# Computed edit effects at the nanobody interface with a glutaredoxin domain-containing protein

## The surface and the starting contacts

The target is a glutaredoxin domain-containing protein from Rhodospirillales, and the binder is a nanobody. The site poses a mixed chemical problem. A strand offers backbone hydrogen-bonding groups beside greasy side chains, while the neighboring helices present an aromatic ring, a proline and several charged groups. A binder must bury the greasy part without leaving the polar groups unanswered. No laboratory binding data support what follows: structures and outcomes alike are computed.

Target sequence: MLVELYARKDCVFCGKVRAWFARHQIPYIEHTVSGVDDFARMQERLPGARSIPQVVIDDHLIGGLDTLLRYEGPLLERLKGPTPPLDAAPAASPSS

Starting nanobody sequence: EVQLVESGGGLVQAGGSLRLSCVASGITIRYHNMAWYRQPPGNERDWVATILGGIPLYADSVKGRFTVSRDNAKNTLYLQMNSLEPEDTATYYCWDQNDDIWGQGTLVTVSS

Co-folded model of the target and the binder:
């Protein structure tokens, strides 16, 4: 899966998204949004984007930090798939 | 004005299937994170499934039984519910996360 981040250097929430990706070892491509022209180009690709940060996965606009945190468990499961970190056997999905 | 209208609820026996629909107006659901929640009688609303852009996510209790999808041409969100259990009895709500708008709900009753 391809993960992309639209962000600015001096944005507190952008920094928290980067930390979330680093903590969960999720590789991503960052797009710098540093002015009105950059923001407009982002909105042309992603008509639903109204702020930064914005996360994109396989060309789907996901949202910002609040969306990552709201869906953290299920989203990480999708991003990491059936590939365990090392030699761990696949755990059964938690039943609820 | 954004409106969401659910339909497809009803009475079904355990093991049965239903498909819920949520028709949206005032938005283009292709660009929104759309979700299903359910409220069992006398309980709080519980998350069921979200289509996050185009990525389906599920609560553990419904994985493998329910499928969230959308038809962008019809501006409609779906929830296919299979292998229904009495514990799935609830009012099911469609939610537009981007606008924080809820539908009025559709009742699903699963009898044993």
């Amino acid at each position: 899966m391809l993960v992309e981040l639209y962000a600015r250097k001096d944005c507190v929430f952008c920094g928290k998204v980067r930390a979330w990706f680093a903590r969960h070892q999720i590789p991503y491509i960052e797009h710098t949004v540093s002015g009105v022209d950059d923001f407009a180009r982002m909105q042309e690709r992603l008509p639903g984007a109204r702020s930064i940060p914005q996360v994109v996965i396989d060309d789907h606009l996901i949202g910002g930090l609040d969306t990552l945190l709201r869906y953290e468990g299920p989203l990480l499961e999708r991003l990491k798939g059936p590939t365990p970190p090392l030699d761990a056997a696949p755990a059964a999905s938690p039943s609820s | 004005e954004v409106q969401l209208v659910e339909s497809g609820g009803g009475l079904v026996q355990a093991g049965g299937s239903l498909r819920l629909s949520c028709v949206a107006s005032g938005i283009t659901i292709r660009y929104h994170n759309m979700a299903w929640y359910r409220q069992p009688p006398g309980n709080e609303r519980d998350w069921v499934a979200t289509i996050l852009g185009g990525i389906p996510l599920y609560a553990d209790s419904v994985k493998g039984r329910f499928t969230v999808s959308r038809d962008n041409a019809k501006n409609t969100l779906y929830l296919q519910m299979n292998s229904l259990e009495p514990e799935d009895t609830a009012t099911y709500y469609c939610w537009d996360q981007n606008d924080d708008i809820w539908g009025q709900g559709t009742l699903v009753t699963v009898s044993s």

Residues are numbered sequentially along each chain, so nanobody positions may differ from antibody schemes. In the starting model, CDR2 carries much of the contact. Binder Leu52 lies against target Ile62, Thr67, Tyr71 and Leu75, and Leu57 covers Tyr71 and Pro74. Ile55 sits on Ile57 and the long side chain of Arg78, while Thr50 hydrogen-bonds to Tyr71. In CDR1, the Asn33 side chain hydrogen-bonds to the backbone of Ile62, and Tyr31 touches Pro47. From CDR3, Gln97 hydrogen-bonds to Thr67 and Tyr71, and Trp95 stacks on Arg70. Framework residues add Trp47 against Tyr71 and Pro74, and a salt bridge from Lys63 to Glu77. This design is the first running best.

## Tyr31 and the CDR2 contact surface

The first candidate combines Tyr31Phe in CDR1 with Leu52Pro in CDR2. Together they are computed to be strongly unfavorable, and the running best stays. Tyr31 had met target Pro47, and Leu52 had filled the space among Ile62, Thr67, Tyr71 and Leu75; the model of the variant no longer places either residue reliably. Proline's smaller side chain probably fills that greasy space less well, though the pair does not separate the two effects.

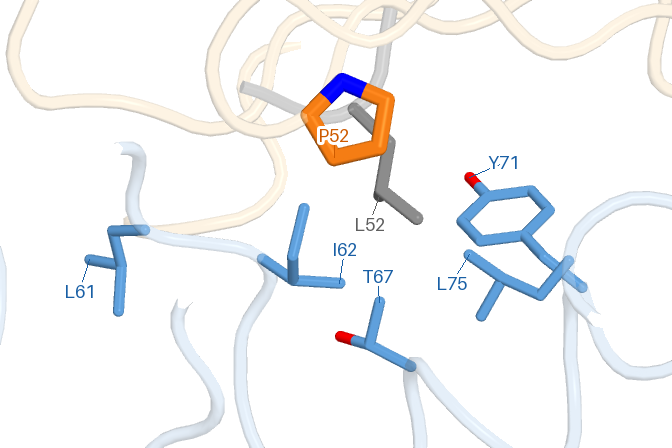
Leu52Pro near target Leu61, Ile62, Thr67, Tyr71 and Leu75, with the old side chain in gray, the new one in orange and target residues in blue. Only one of the repeated predictions is pictured each time, with dashes for its possible hydrogen bonds; the description keeps to bonds found in a majority of the models.

Four edits come next: Tyr31Ile, Gly53Ala, Gly54Ser and Leu57Asn. The predicted effect is strongly negative, so none is carried forward. Before the change, Leu57 covered target Tyr71 and Pro74, while Gly53 and Gly54 only grazed the strand around His60. Afterwards the placement is uncertain at all four positions. Polar asparagine is likely a poorer partner than leucine for a ring and a proline, but the shared result cannot be assigned to it.

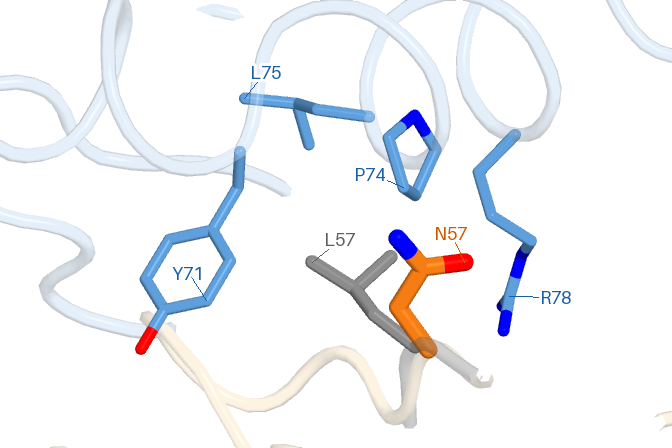
Leu57Asn, laid onto the earlier design's pose, near target Tyr71, Pro74, Leu75 and Arg78.

Another candidate pairs Gly53Tyr with Ile55Ser, both in CDR2. It is predicted to be highly deleterious, and the running best is unchanged. Gly53 had passed close to target His60 and Leu61 with no side chain of its own, and Ile55 had rested on Ile57 and Arg78. Neither new residue has a dependable position. The pair puts bulk where there was none and removes greasy surface where there was some; either could plausibly hurt, and the candidate does not say which does.

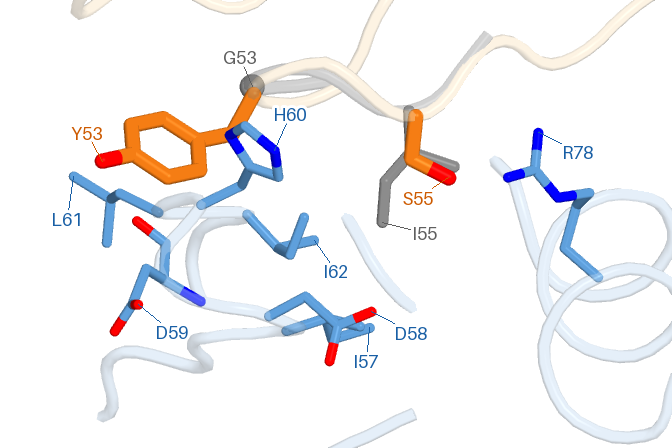
Gly53Tyr and Ile55Ser, laid onto the earlier design's pose, near target Ile57, Asp58, Asp59, His60, Leu61, Ile62 and Arg78.

With Tyr31Ile, Leu52Phe, Leu57Ala and Tyr58Thr, the edits span CDR1 and most of the CDR2 contact surface. As a set they are computed to be strongly unfavorable and are set aside. Leu52 and Leu57 had supplied greasy contact to target Tyr71 from two sides, and Tyr58 had come near Pro74. None of these contacts survives with confidence. A larger residue at 52 and a smaller one at 57 may both disturb the fit, but their shares remain unknown.

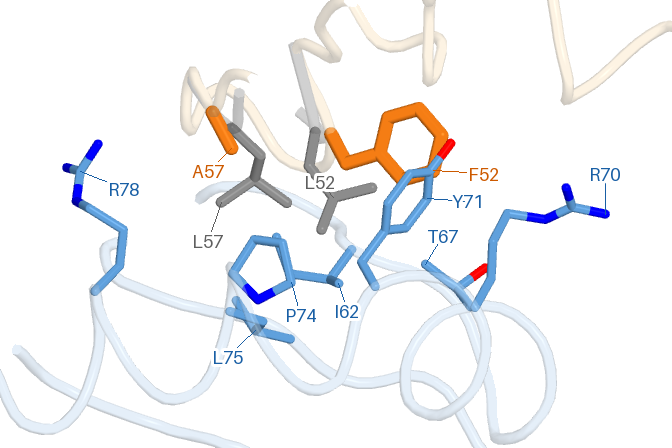
Leu52Phe and Leu57Ala, laid onto the earlier design's pose, near target Ile62, Thr67, Arg70, Tyr71, Pro74, Leu75 and Arg78.

Leu52Gly is paired with Asp99Glu in CDR3. The predicted effect is strongly negative, leaving the running best in place. Asp99 had no lasting contact with the target, whereas Leu52 had touched four target residues. Glycine has no side chain with which to replace that surface, which is the likelier source of the loss, although Asp99Glu is not tested separately.

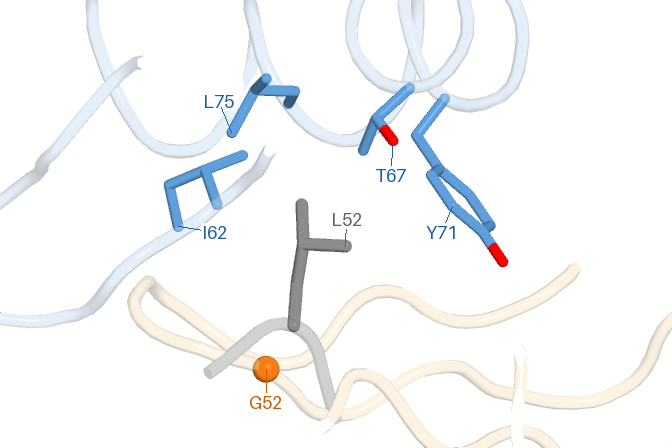
Leu52Gly, laid onto the earlier design's pose, near target Ile62, Thr67, Tyr71 and Leu75.

## Position 55 over Ile57 and Arg78

Ile55Val is a single edit in CDR2, trimming one carbon from the side chain. It is predicted to be strongly deleterious, and Ile55 is retained. Isoleucine had touched both Ile57 and Arg78 on the target; valine keeps only Arg78. Gln97 in CDR3 also loses its contact with the face of Tyr71. The shorter side chain probably gives up greasy contact with Ile57, though so large an effect from so small a change is not fully explained by the contacts.

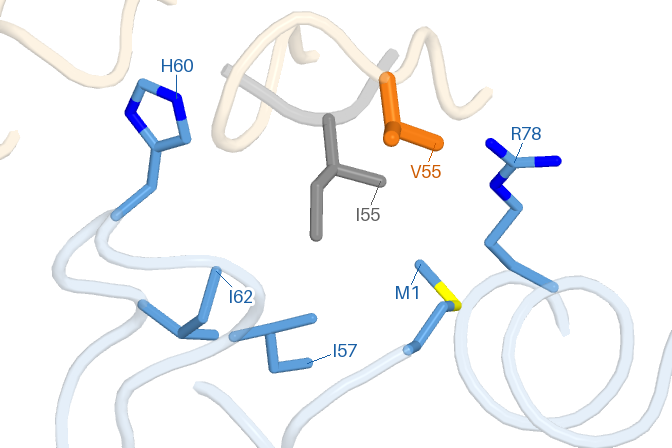
Ile55Val near target Met1, Ile57, His60, Ile62 and Arg78.

## The CDR2 flank at positions 58 and 53

Tyr58Phe removes a single hydroxyl group at the edge of CDR2. It is predicted to be neutral, and the running best is not replaced. Tyr58 only brushed target Pro74, and Phe58 does the same. The hydroxyl had no modeled partner on the target, so its removal plausibly costs little.

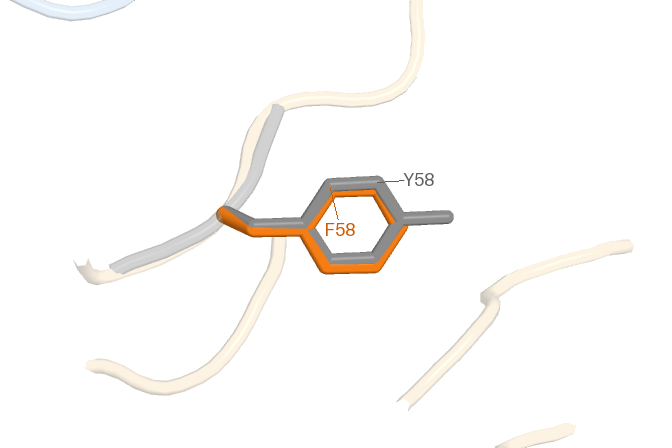
Tyr58Phe, with the old binder laid onto the new pose and no target residue close enough to be drawn.

At the neighboring turn, Gly53Ser adds a small polar side chain. Its predicted effect is also neutral, so glycine remains in the running best. The model does show new contacts: Ser53 hydrogen-bonds to target His60 and rests against it, Ile55 reaches His60, and Leu57 reaches Leu75. These additions do not translate into a computed gain, and the contacts alone do not say why.

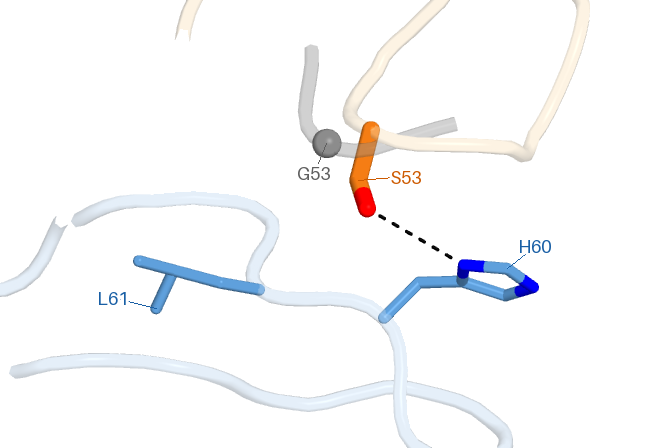
Gly53Ser near target His60 and Leu61.

## Leu52 and Ile55 against the strand and helix

Leu52Tyr stands alone and places a large, partly polar ring where leucine had met target Ile62, Thr67, Tyr71 and Leu75. It is computed to be strongly unfavorable, and leucine stays. The new ring cannot be placed with confidence. Here the effect belongs to position 52 itself, and the likely reason is size: the space that suits leucine seems too small for tyrosine.

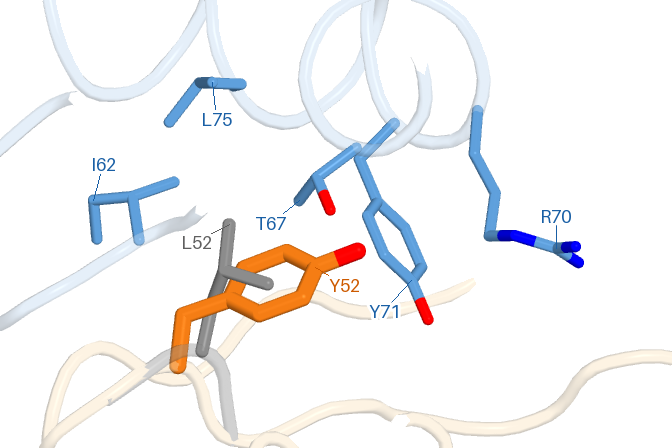
Leu52Tyr, laid onto the earlier design's pose, near target Ile62, Thr67, Arg70, Tyr71 and Leu75.

Also a single edit, Ile55Asn swaps a greasy side chain for a polar one over target Ile57 and Arg78. The predicted effect is strongly negative, and the running best holds. The modeled position of Asn55 is unreliable. Burying a polar amide against Ile57 is probably unfavorable, since it gives up the greasy contact that isoleucine provided.

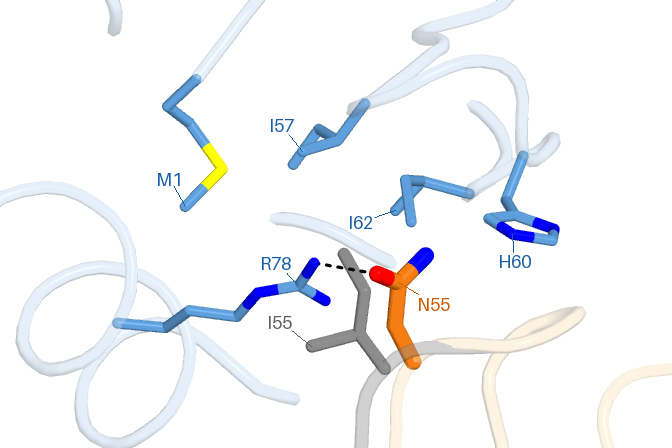
Ile55Asn near target Met1, Ile57, His60, Ile62 and Arg78.

A broader candidate joins Tyr31Phe, Leu52Phe, Ile55Leu and Leu57Glu. It is predicted to be highly deleterious, and no edit is kept. The original residues had contacted Pro47, the Ile62 to Leu75 region, Ile57 with Arg78, and Tyr71 with Pro74, respectively; all four replacements lack a trustworthy placement. Putting a charged glutamate at 57, against a ring and a proline, is a plausible contributor, but nothing here isolates it.

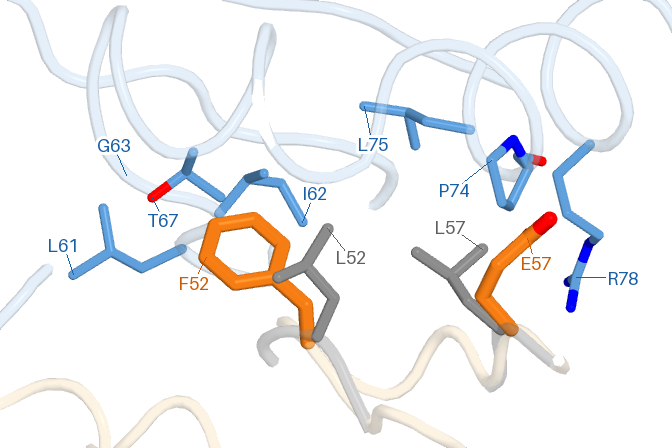
Leu52Phe and Leu57Glu, laid onto the earlier design's pose, near target Leu61, Ile62, Gly63, Thr67, Pro74, Leu75 and Arg78.

## CDR1 beside the His60 to Gly63 strand

Asn33Phe in CDR1 is combined with Gly53His in CDR2. The pair is computed to be unfavorable, and the running best remains. Phe33 lies against target Ile62, Gly63 and Thr67, and His53 against Leu61, so greasy contact increases locally. In exchange, the Asn33 hydrogen bond to the Ile62 backbone disappears, as do the contact of Leu52 with Leu75 and the hydrogen bond of Gln97 to Thr67. The lost polar contacts may outweigh the added surface, with the two edits' shares unresolved.

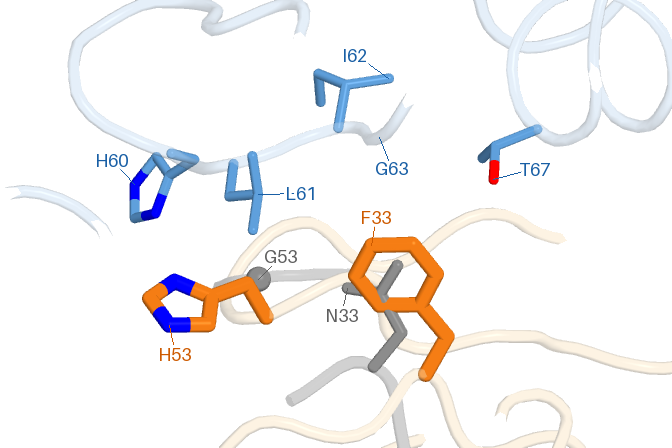
Asn33Phe and Gly53His near target His60, Leu61, Ile62, Gly63 and Thr67.

His32Ser changes a CDR1 residue that has no steady contact with the target. It is predicted to be beneficial, and Ser32 enters the running best. Serine does not touch the target either. The one listed gain is at a distance, where Ile55 now also rests on target His60. That is a thin basis for the improvement, which the contacts leave largely unexplained.

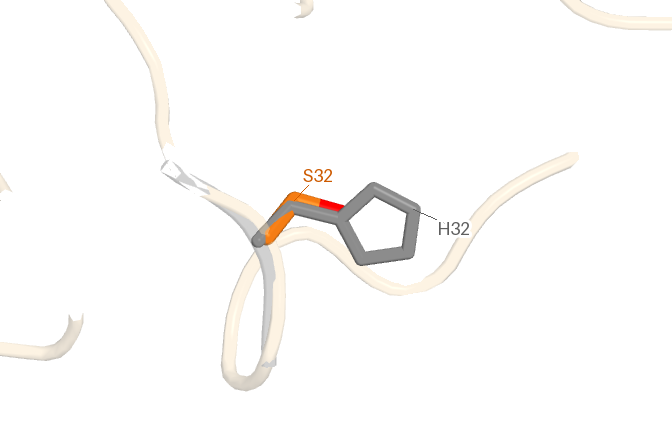
His32Ser, with no target residue close enough to be drawn.

## The CDR2 tip from position 50 to position 56

Four CDR2 edits are then made together on the Ser32 design: Thr50Ala, Gly54Pro, Ile55Val and Pro56Asp. The predicted effect is positive, and all four are carried forward. Ala50 still touches target Tyr71 but gives up the hydrogen bond. Pro54 rests on Asp58 and His60, in place of a glycine that made a backbone hydrogen bond to His60. Val55 meets Met1 and Ile57, and Asp56 forms a salt bridge with Arg78. Elsewhere, Asn33 and the backbone of Gly53 gain hydrogen bonds to His60, and Leu57 reaches Arg78, while Tyr31 leaves Pro47 and Leu52 leaves Thr67. The opposite charges of Asp56 and Arg78 offer a plausible part of the gain, but the set does not divide the credit.

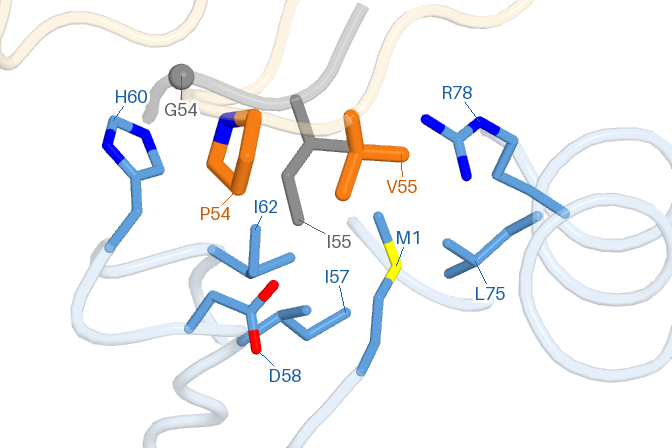
Gly54Pro and Ile55Val near target Met1, Ile57, Asp58, His60, Ile62, Leu75 and Arg78.

Pro54Gly reverses one member of that set and leaves the other three in place. It is computed to be strongly unfavorable, so Pro54 stays. Gly54 merely skirts target His60, losing the proline's contact with Asp58 and His60, and Asn33 no longer hydrogen-bonds to His60. A new backbone hydrogen bond from Asp56 to Arg78 does not compensate. In this context the proline itself matters, probably through the nonpolar surface that glycine lacks.

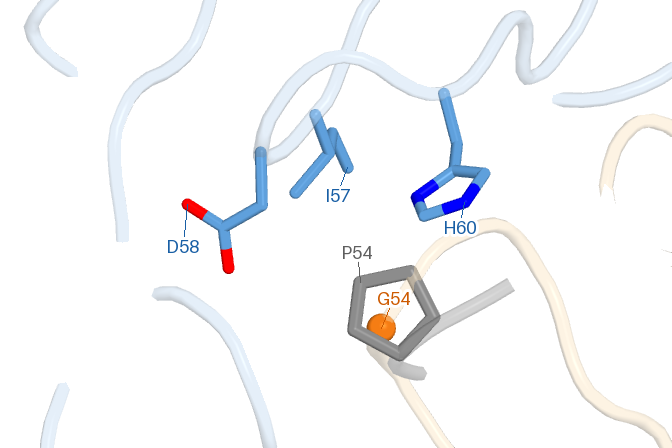
Pro54Gly near target Ile57, Asp58 and His60.

Next door, Gly53Asp is tested alone. It is predicted to be strongly deleterious, and glycine is kept. The backbone of Gly53 had hydrogen-bonded to target His60; with aspartate, the local placement becomes doubtful. A larger, charged side chain may not fit so close to the strand, whereas the smaller serine was tolerated in the earlier background.

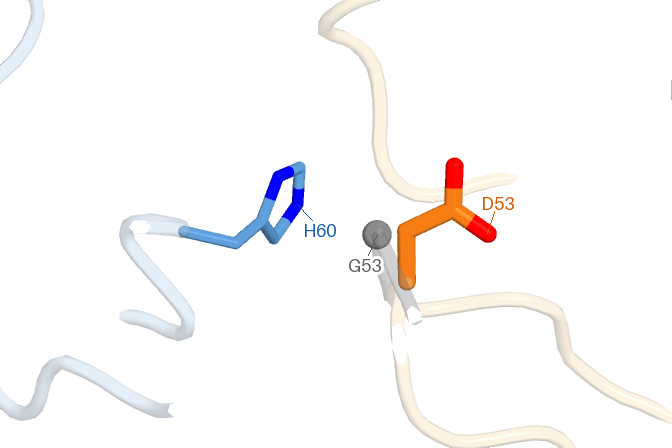
Gly53Asp near target His60.

The same Gly53Asp edit reappears with Arg30Gln, Leu52Pro and Tyr58Val. The combined predicted effect is strongly negative, and the running best is untouched. Arg30 and Tyr58 had only skimmed target His60 and Pro74, while Leu52 had lain on Ile62 and Tyr71. All four new positions are uncertain. Gly53Asp is already harmful alone and could account for much of this result; the contributions of the other edits cannot be read from it.

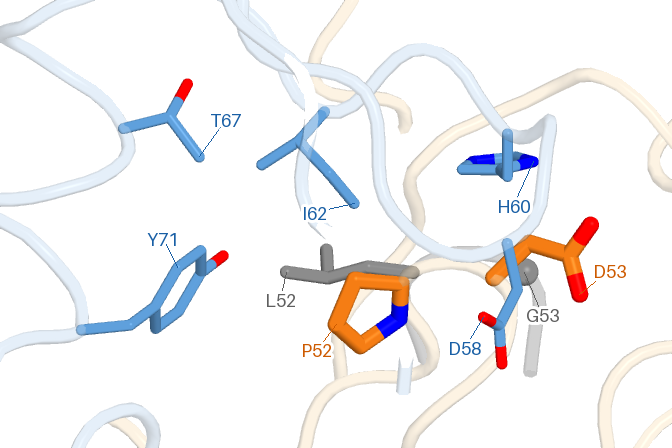
Leu52Pro and Gly53Asp, laid onto the earlier design's pose, near target Asp58, His60, Ile62, Thr67 and Tyr71.

## CDR1 position 34 and CDR3 position 98

Met34Leu in CDR1 is joined by Asn98Glu in CDR3, at two positions without steady target contact. The pair is predicted to be beneficial, and both edits join the running best. Leu34 still does not touch the target, and Glu98 only approaches Ile62. Around them, Asn33 adds a hydrogen bond to the Leu61 backbone and rests on Ile62, while the backbone of Asp56 hydrogen-bonds to Arg78. Binder Asp60 is no longer close to the like-charged Glu77, which may ease some repulsion, and Gln97 loses its hydrogen bond to Tyr71. Which edit brings these shifts about is not resolved.

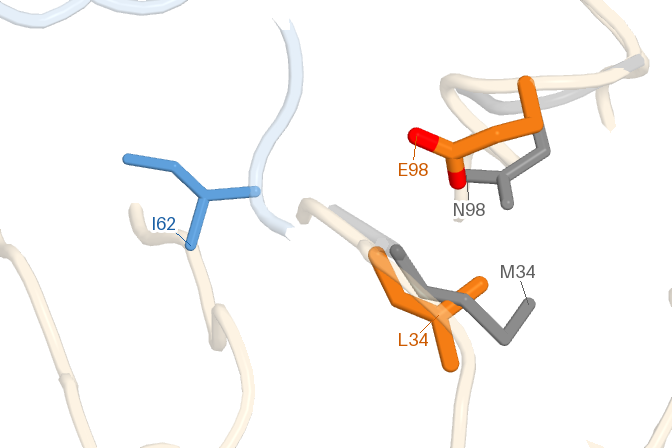
Met34Leu and Asn98Glu near target Ile62.

## The complete interface and what this target favors

The overall best design is therefore the one carrying His32Ser, Met34Leu, Thr50Ala, Gly54Pro, Ile55Val, Pro56Asp and Asn98Glu. It is predicted to be far better than the starting nanobody, and its modeled interface is confident.

Final nanobody sequence: EVQLVESGGGLVQAGGSLRLSCVASGITIRYSNLAWYRQPPGNERDWVAAILGPVDLYADSVKGRFTVSRDNAKNTLYLQMNSLEPEDTATYYCWDQEDDIWGQGTLVTVSS

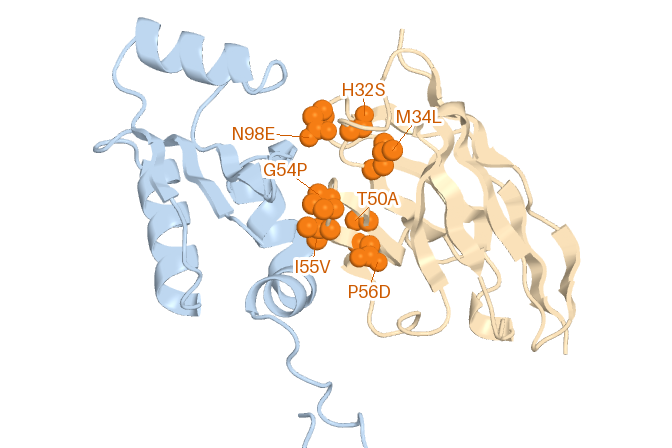
The whole final complex, with the target in pale blue, the binder in pale orange and the side chains that differ from the start shown as orange spheres.

For this target, the predictions favor a CDR2 that pairs greasy contact with well-placed charge. Position 52 calls for leucine against Ile62 and Tyr71: tyrosine alone is strongly unfavorable, and every candidate with proline, glycine or phenylalanine there also does badly, though always alongside other edits. Leucine at 57, over Tyr71, Pro74, Leu75 and Arg78, looks similarly worth keeping; its polar, charged and smaller replacements appear only in unsuccessful groups, so that evidence is weaker.

Position 55 wants a branched, greasy side chain, with the choice depending on its neighbors. Valine is harmful alone in the starting design yet present in the best one, while asparagine is harmful alone. Position 53 should stay small: serine is neutral and aspartate strongly unfavorable, while tyrosine and histidine occur only in unfavorable pairs. Proline at 54 is clearly supported once the neighboring edits are in place. Aspartate at 56 suits Arg78 by charge, although its separate value is untested.

In CDR1, asparagine at 33 answers both His60 and the exposed strand backbone, and its one greasy replacement, made with a second edit, is unfavorable. Tyr31 appears less essential, since the design improves even as its contact with Pro47 is lost. Trp47, Lys63, Trp95 and Gln97 keep contacts with the helices throughout the accepted designs, but they are never edited, so their importance is inferred from the model alone. The gains at 32, and at 34 with 98, are a reminder that residues with little or no target contact can still shift a prediction. What to avoid is bulk or charge at 53, a poor fit at 52 and polar side chains against Ile57.